Interviewer: The site on the flagellar protein FliS from Desulfobacterales mixes greasy helical surfaces with acidic and basic side chains. How does a binder cover the first while accommodating the second?

The target sequence: MPPMGYSEYTRTEEQQTDNKEKILLMLLEGAARFTRFARMGLEKQSLQLKGENISKVLAILTELDCALDRDVGAEFVSSLSDLYRYMMNRLSHANIHNEMEPLEEVERLLITIKEGFEGAAEDIHGKPNVVPKQQTLPKQQPQRGFSMAA

The starting minibinder: MSRKEEVEAKFNKFLRKQKALMKVIVEVIRRETGGDEEKAEEKIREKEEKFKKAAVKFYKKLLKE

Structure prediction before any mutation:
Amino acid sequence: MPPMGYSEYTRTEEQQTDNKEKILLMLLEGAARFTRFARMGLEKQSLQLKGENISKVLAILTELDCALDRDVGAEFVSSLSDLYRYMMNRLSHANIHNEMEPLEEVERLLITIKEGFEGAAEDIHGKPNVVPKQQTLPKQQPQRGFSMAA
Amino acid sequence: MSRKEEVEAKFNKFLRKQKALMKVIVEVIRRETGGDEEKAEEKIREKEEKFKKAAVKFYKKLLKE
Repeated sequence: MPPMGYSEYTRTEEQQTDNKEKILLMLLEGAARFTRFARMGLEKQSLQLKGENISKVLAILTELDCALDRDVGAEFVSSLSDLYRYMMNRLSHANIHNEMEPLEEVERLLITIKEGFEGAAEDIHGKPNVVPKQQTLPKQQPQRGFSMAA
Repeated sequence: MSRKEEVEAKFNKFLRKQKALMKVIVEVIRRETGGDEEKAEEKIREKEEKFKKAAVKFYKKLLKE
């Protein structure tokens, strides 16, 4: 067995951490998109389109709630779980009563949460850099999420 | 990056996530209190205090490594 495990092990841990955060952001974005599709279902008077998409959002929120890392901090985890459950309740209400406003609320909350977590990472790279565009930015491939956003 | 800078970076990231979460919580509180500003402000203050205590606890944990 080659002894190169240290370097590969370290890279694997960084890749797993990046994947975990990336998966979280992808789930939040997907949930917001499915909420928008549920709104479109109501606008088109398609209860099937509305219900199918609400079910997808509920599944995502359940996964997010179940995946919370309790070691990060009890109050943070509890607060985030409360928000996920609040949104699930609002989605269930919208599904039963065919109301647009709870869907609009949940979509906005999901976007705000996603952008806030993205902003925490971006503030490290802040606009007031030591030098304006002196170094090559990380060759971060933009997400293929252009279709997900539209 | 030094140990001190690592602790500060992790703490600042945690604070930014708390700030983002608090923004959403404030919106939910204001909706649930139906525009009752006094009740909303009380609940917001309670949550802010809990977040402050959690941030102090998290920082102490980072110092212990």

Designer: It begins with two helices. The first lays Leu21 and Val24 against hydrophobic target residues, including Leu83, with salt bridges on either side. The second meets the target's Glu75 and Ser79. Every structure and binding effect here is a computer model's judgment, with nothing measured. Each variant is compared with the template, the best design so far.

Interviewer: What does Phe58Val do in the binder's second helix?

Designer: It is predicted to bind much more tightly and becomes the template. Phe58 only grazes the target's Val72, and valine makes no lasting contact. The binder shifts, taking Leu21 and Ile25 off the target's Leu83. Removing the bulky ring may allow a better seating, though the contacts don't establish that.

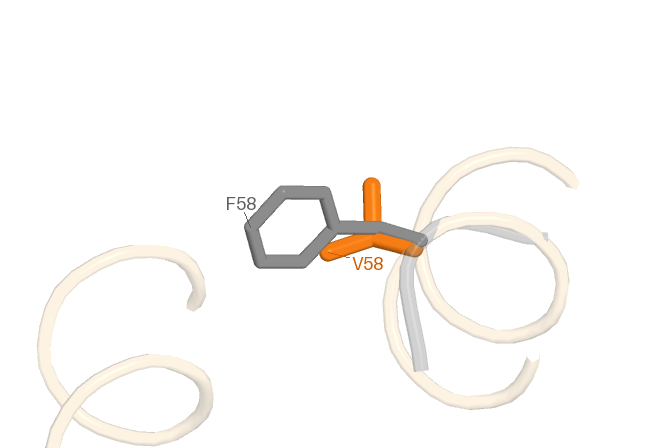
Phe58Val, with the old binder overlaid on the new pose and no target residue near enough to draw; close-ups show old side chains gray, new ones orange and target residues blue. The close-ups each come from a single predicted structure, whose polar contacts are dashed; the discussion ignores those that don't recur across predictions.

Interviewer: And Lys23Glu, in the first helix?

Designer: Predicted affinity is far lower. The binder moves, but neither side chain holds on to the target, so direct contacts leave the cost of this charge reversal unexplained.

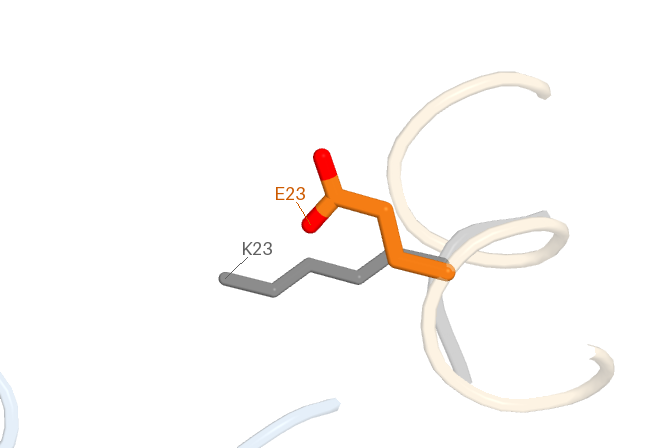
Lys23Glu, with no target residue close enough to show.

Interviewer: How about Arg31Leu, Glu32Gly and Arg45Phe together?

Designer: They are predicted to impair binding severely, and no reliable pose emerges. In the template, Arg31 pairs with the target's Glu105, despite the nearby positive Arg90, and Glu32 rests on its Tyr86. Arg45 has no steady partner. Leucine cannot form that salt bridge and glycine can loosen a helix, but the effects aren't separable.

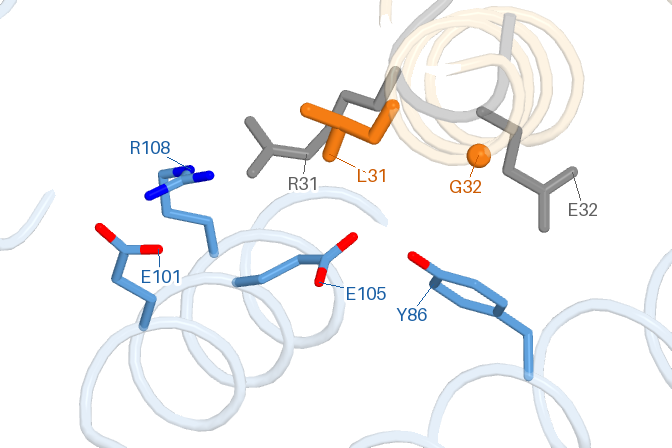
Arg31Leu and Glu32Gly beside the target's Tyr86, Glu101, Glu105 and Arg108.

Interviewer: What happens with Glu42Asn and Glu48Tyr?

Designer: This variant is predicted to bind far more weakly, and its placement is uncertain. Both glutamates sit in the second helix without stable target contacts, so no lost pairing accounts for it.

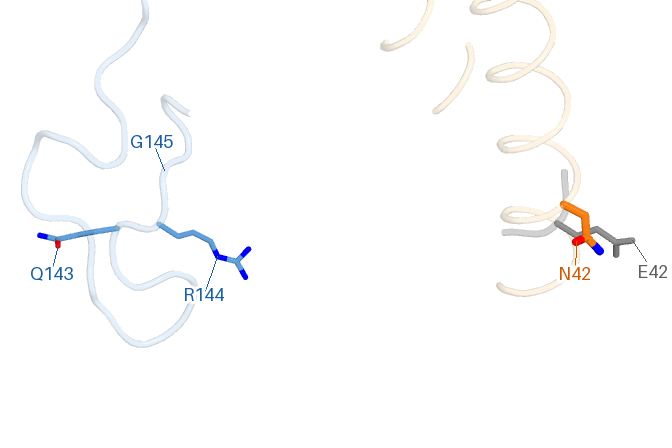
Glu42Asn with the target's Gln143, Arg144 and Gly145.

Interviewer: And Lys47Glu with Lys50Gln?

Designer: The pair is predicted to be strongly deleterious, with no trustworthy pose. The template's Lys47 forms a salt bridge with the target's Glu75 and a hydrogen bond with Ser79, while Lys50 lies against Glu75. Removing both positive charges and adding a negative one plausibly makes this acidic spot repulsive.

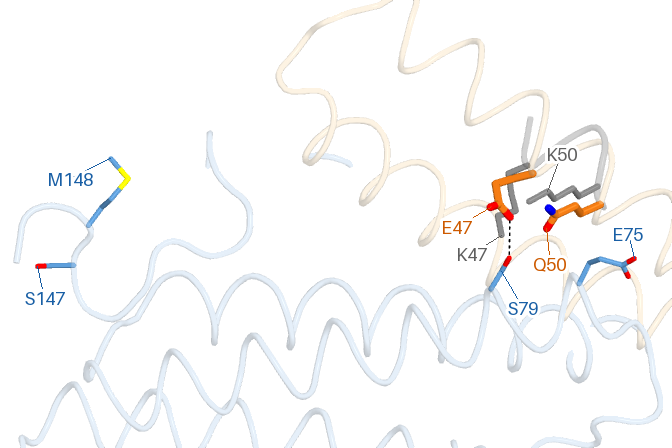
Lys47Glu and Lys50Gln with the target's Glu75, Ser79, Ser147 and Met148.

Interviewer: What about Arg45Tyr alone?

Designer: Predicted affinity is much lower. Neither residue engages the target consistently. The pose changes and the binder's Arg31 moves away from the target's Arg90, which should ease repulsion, so the contacts offer no explanation.

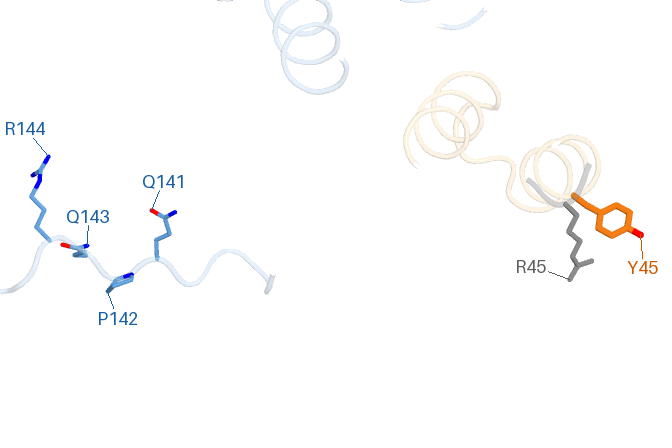
Arg45Tyr near the target's Gln141, Pro142, Gln143 and Arg144.

Interviewer: And a tyrosine elsewhere in that helix, Glu42Tyr?

Designer: It is predicted to bind more weakly. Position 42 still has no steady partner, but the binder resettles: Ile25 gains the target's Leu83, while Leu21 loses Ser79 and Val24 loses Leu109. Any effect appears indirect.

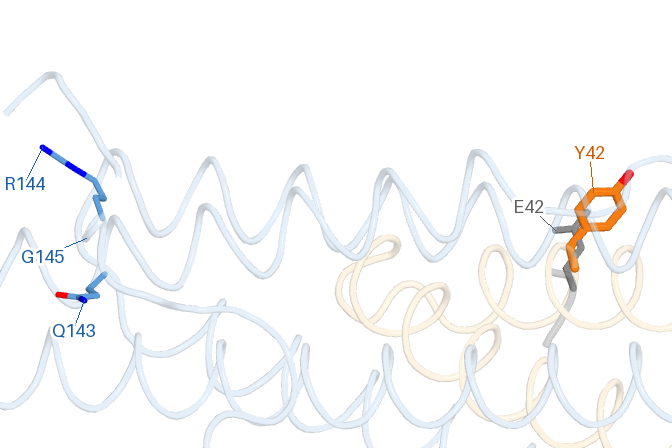
Glu42Tyr alongside the target's Gln143, Arg144 and Gly145.

Interviewer: What does Glu42Arg do when combined with Ala54Asp?

Designer: The combination is predicted to improve binding and becomes the template. Ala54 simply rests on the target's Glu75. Asp54 also touches Gly73 and hydrogen-bonds to the backbone of Ala74, Glu75 and Phe76. These begin a target helix, where exposed amide groups welcome a carboxylate. The pose adjusts, bringing the binder's Phe14 onto Val72. Arg42 finds no lasting contact, so helix capping is the likelier explanation, although neither mutation is isolated.

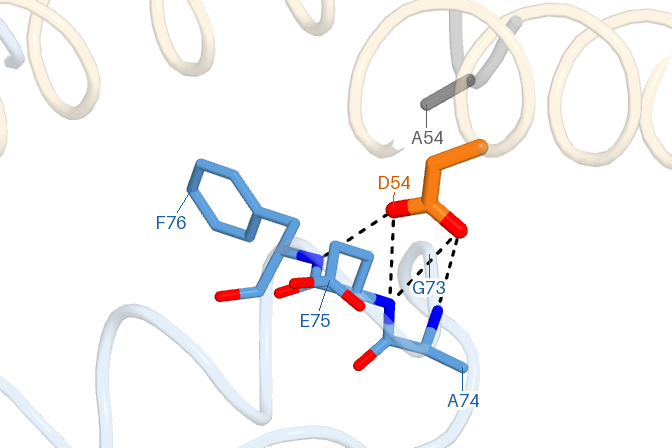
Ala54Asp with the target's Gly73, Ala74, Glu75 and Phe76.

Interviewer: How do Phe14Pro, Phe51Leu and Val58Ile fare?

Designer: Together they are predicted to impair binding greatly. Pro14 gives up the ring's packing on the target's Val72 and Phe76, and proline tends to disrupt helices. Leu51 keeps Glu75 but loses Ser79, which Leu21 also leaves. Ile58 reaches Val72, where valine merely brushed Gly73. The lost aromatic packing and the proline are both suspects.

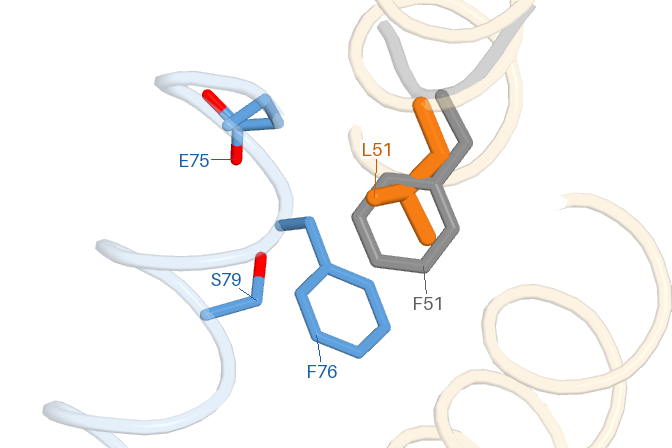
Phe51Leu beside the target's Glu75, Phe76 and Ser79.

Interviewer: And Asn12Gln, Leu21Met and Val28Phe, all in the first helix?

Designer: Predicted affinity is far lower. Position 12 stays uninvolved. Met21 and Phe28 keep their predecessors' contacts and both add the target's Leu83, while Arg31 gains a hydrogen bond to Tyr86. However, Val24 leaves the target's Thr112 and Ile113, and Glu27 leaves Leu109. The longer side chains may prop the helix away from that side of the site.

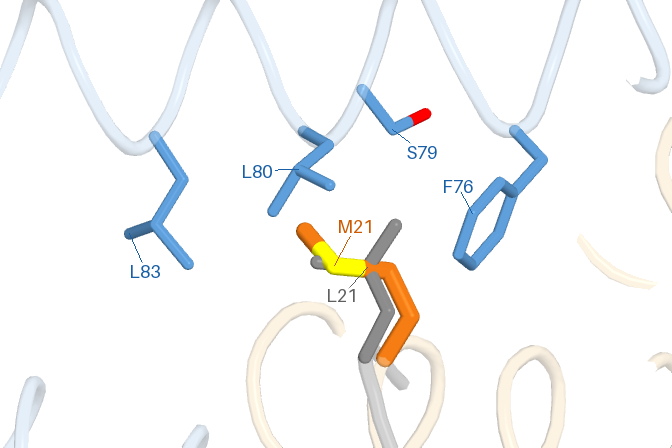
Leu21Met against the target's Phe76, Ser79, Leu80 and Leu83.

Interviewer: What about Ile25Val?

Designer: It is predicted to be neutral, so the template stands. Either side chain only skims the target's Ser79, and the missing methyl group probably has little to contribute.

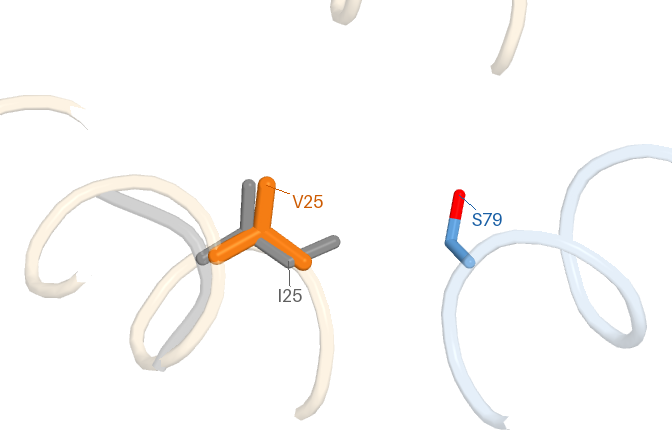
Ile25Val next to the target's Ser79.

Interviewer: And Lys4Glu, Glu8Gln and Ile25Gln?

Designer: Predicted affinity is about the same. Positions 4 and 8 have no steady target contacts before or after. Gln25 hydrogen-bonds to the backbone of the target's Ser79, and a shift brings Leu21 onto Ile113. Position 25 seems to tolerate a polar residue, but the set isn't kept.

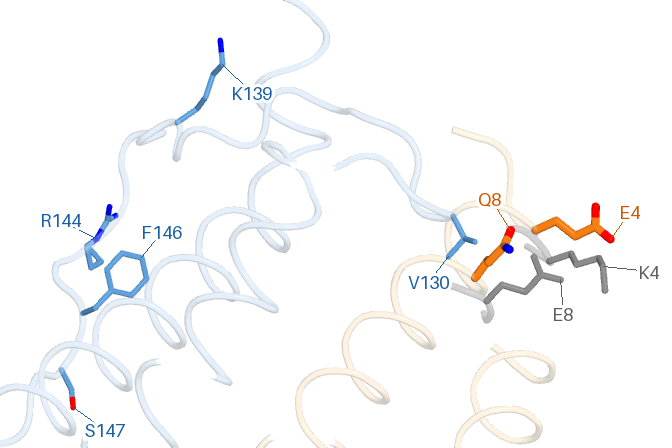
Lys4Glu and Glu8Gln with the target's Val130, Lys139, Arg144, Phe146 and Ser147.

Interviewer: What does Ala9Leu do?

Designer: It too is predicted to be neutral and is set aside. Leucine just reaches the target's Ile124, which alanine doesn't, and the binder's Phe14 picks up Gly73. So glancing a touch probably buries little surface.

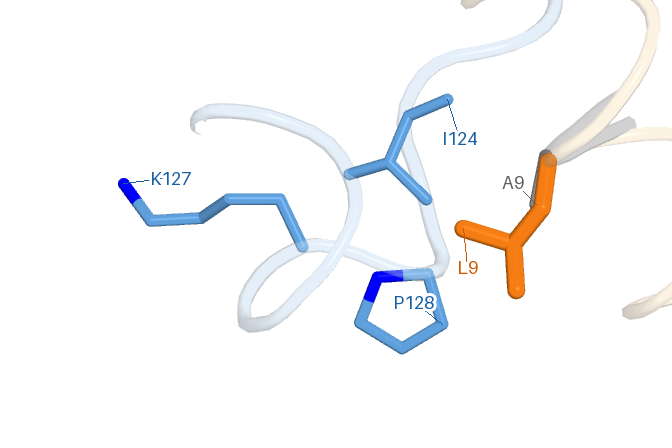
Ala9Leu near the target's Ile124, Lys127 and Pro128, with the old binder superimposed on the new pose.

Interviewer: How about Leu15Val, Arg16Lys and Glu32Arg?

Designer: They are predicted to leave binding essentially unchanged, and the template stays. Lys16 preserves the salt bridge to the target's Asp123 and the packing on Ala120, losing arginine's backbone hydrogen bond there. Arg32 rests on Tyr86 as glutamate does, suggesting that this contact depends little on charge. Position 15 remains off the interface.

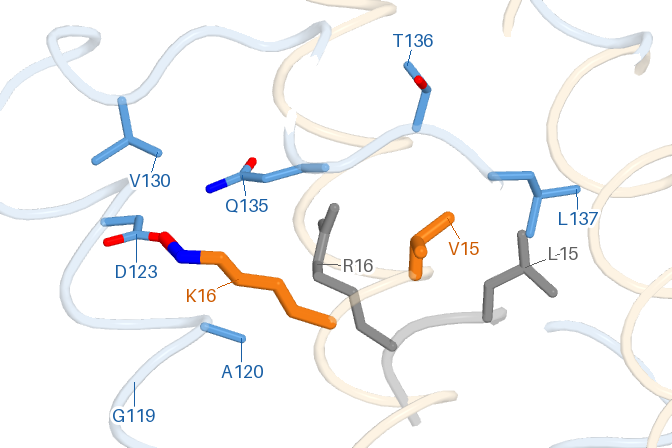
Leu15Val and Arg16Lys with nearby target residues, including Gly119, Ala120 and Asp123.

Interviewer: And Arg16Lys paired with Val24Ile?

Designer: That variant is predicted to bind more weakly. Lys16 behaves as before. Val24 nestles among the target's Leu83, Leu109, Thr112 and Ile113, whereas isoleucine loses Leu109, as does the binder's Glu27. Since lysine appears in the preceding neutral variant, I suspect crowding at position 24.

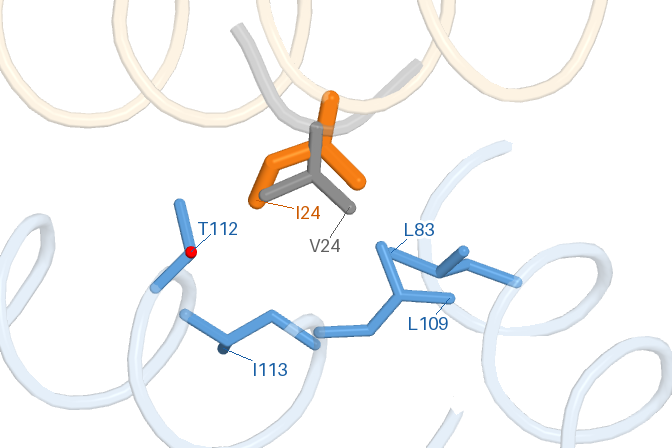
Val24Ile among the target's Leu83, Leu109, Thr112 and Ile113.

Interviewer: What follows from Ala9Leu, Lys17Met and Val24Ala?

Designer: They are predicted to be beneficial and give a new template. Leu9 again grazes the target's Ile124. Met17 gives up lysine's salt bridge to Glu21 but still lies on Phe76 and Phe117, rings that suit an uncharged side chain. Of valine's partners, Ala24 retains only Ile113. As the binder shifts, Leu21 regains Leu83, while Arg31 stops packing on Glu105. Ala9Leu alone is predicted to be neutral, so a better match at 17, less bulk at 24, or both may be responsible.

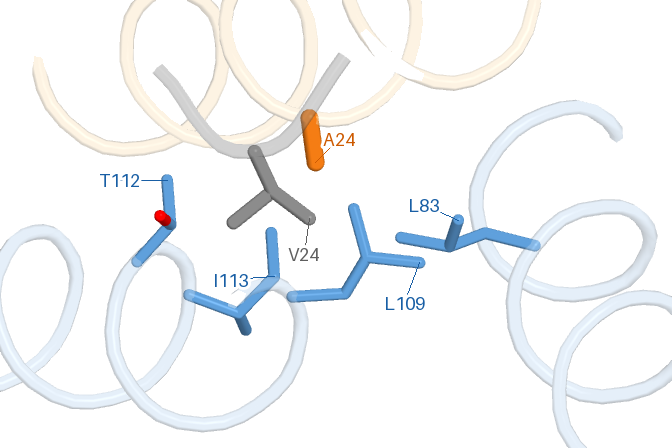
Val24Ala with the target's Leu83, Leu109, Thr112 and Ile113.

Interviewer: And Leu9Lys with Arg16Asn?

Designer: Predicted affinity is similar, so neither is carried forward. Lys9 brushes the target's Ile124 just as leucine does. Asn16 keeps Ala120 but loses Asp123, and the pose shifts. That salt bridge seems dispensable here, perhaps because water competes for its charges.

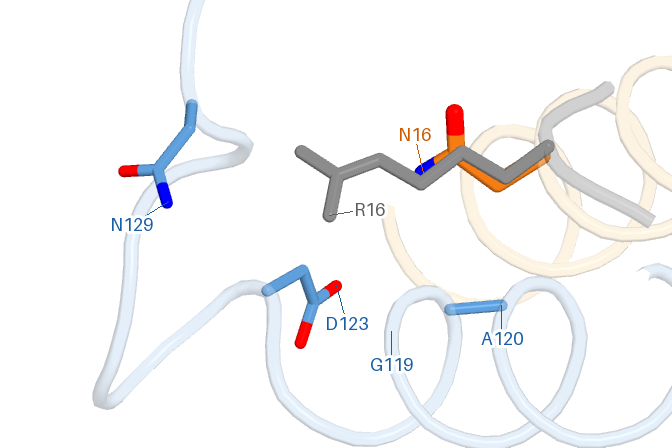
Arg16Asn near the target's Gly119, Ala120, Asp123 and Asn129.

Interviewer: What about Phe14Leu, Lys52Tyr and Lys61Glu?

Designer: The variant is predicted to bind much more weakly. Leu14 loses the target's Phe76 and scarcely reaches Val72. Glu61 cannot donate lysine's hydrogen bond to the backbone of Asp71. Position 52 has no stable contact either way, and the shifted binder's Glu32 leaves Tyr86. Losing hold around the target's loop is a plausible cause, without singling out one mutation.

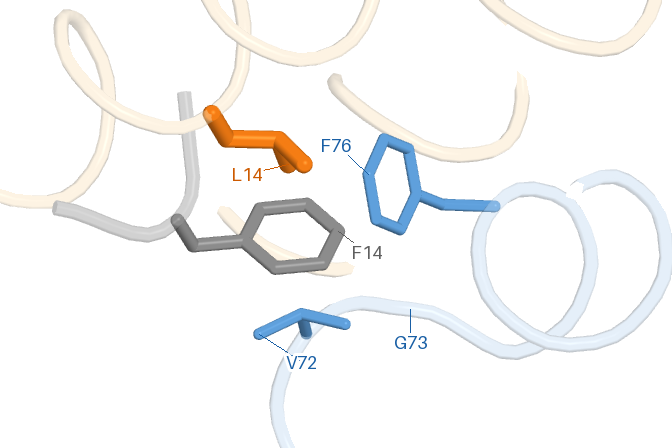
Phe14Leu beside the target's Val72, Gly73 and Phe76.

Interviewer: Which design comes out best overall?

Designer: The template carrying Ala9Leu, Lys17Met, Val24Ala, Glu42Arg, Ala54Asp and Phe58Val. It is predicted to bind far more tightly than the start, with a confidently modelled interface.

Its sequence: MSRKEEVELKFNKFLRMQKALMKAIVEVIRRETGGDEEKAERKIREKEEKFKKDAVKVYKKLLKE

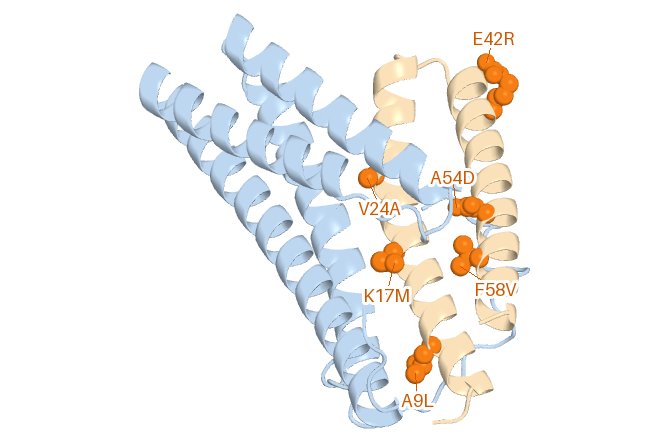
The final complex, with the target pale blue, the binder pale orange and side chains that differ from the start as orange spheres.

Interviewer: So what does this target want from a binder?

Designer: The predictions favor a hydrophobic center of carefully limited size. The binder's Phe14, Met17 and Leu21 gather around the target's Phe76, with Leu21 extending to Leu80, Leu83 and Ile113. Small Ala20 and Ala24 face Gly116 and Ile113 respectively, and Val28 covers Tyr86 and Leu109.

Around that center, they favor matched polar groups: Asp54 at the target's helix start, Lys47 and Lys50 by Glu75, and Lys61 at the Asp71 backbone. The binder's Lys13, Glu27 and Arg31 pair with the target's Glu21, Arg108 and Glu105 respectively, and Phe51 rests on Glu75 and Ser79. Positions 9, 16 and 25 look forgiving. Much of this rests on grouped mutations or modelled contacts alone.

The predictions argue against phenylalanine at 58 and, less directly, added bulk at 21, 24 or 28, losing the ring at 14, and an acid at 47. They also disfavor glutamate at 23 and tyrosine at 42 or 45, so a position without steady target contacts isn't necessarily free to change.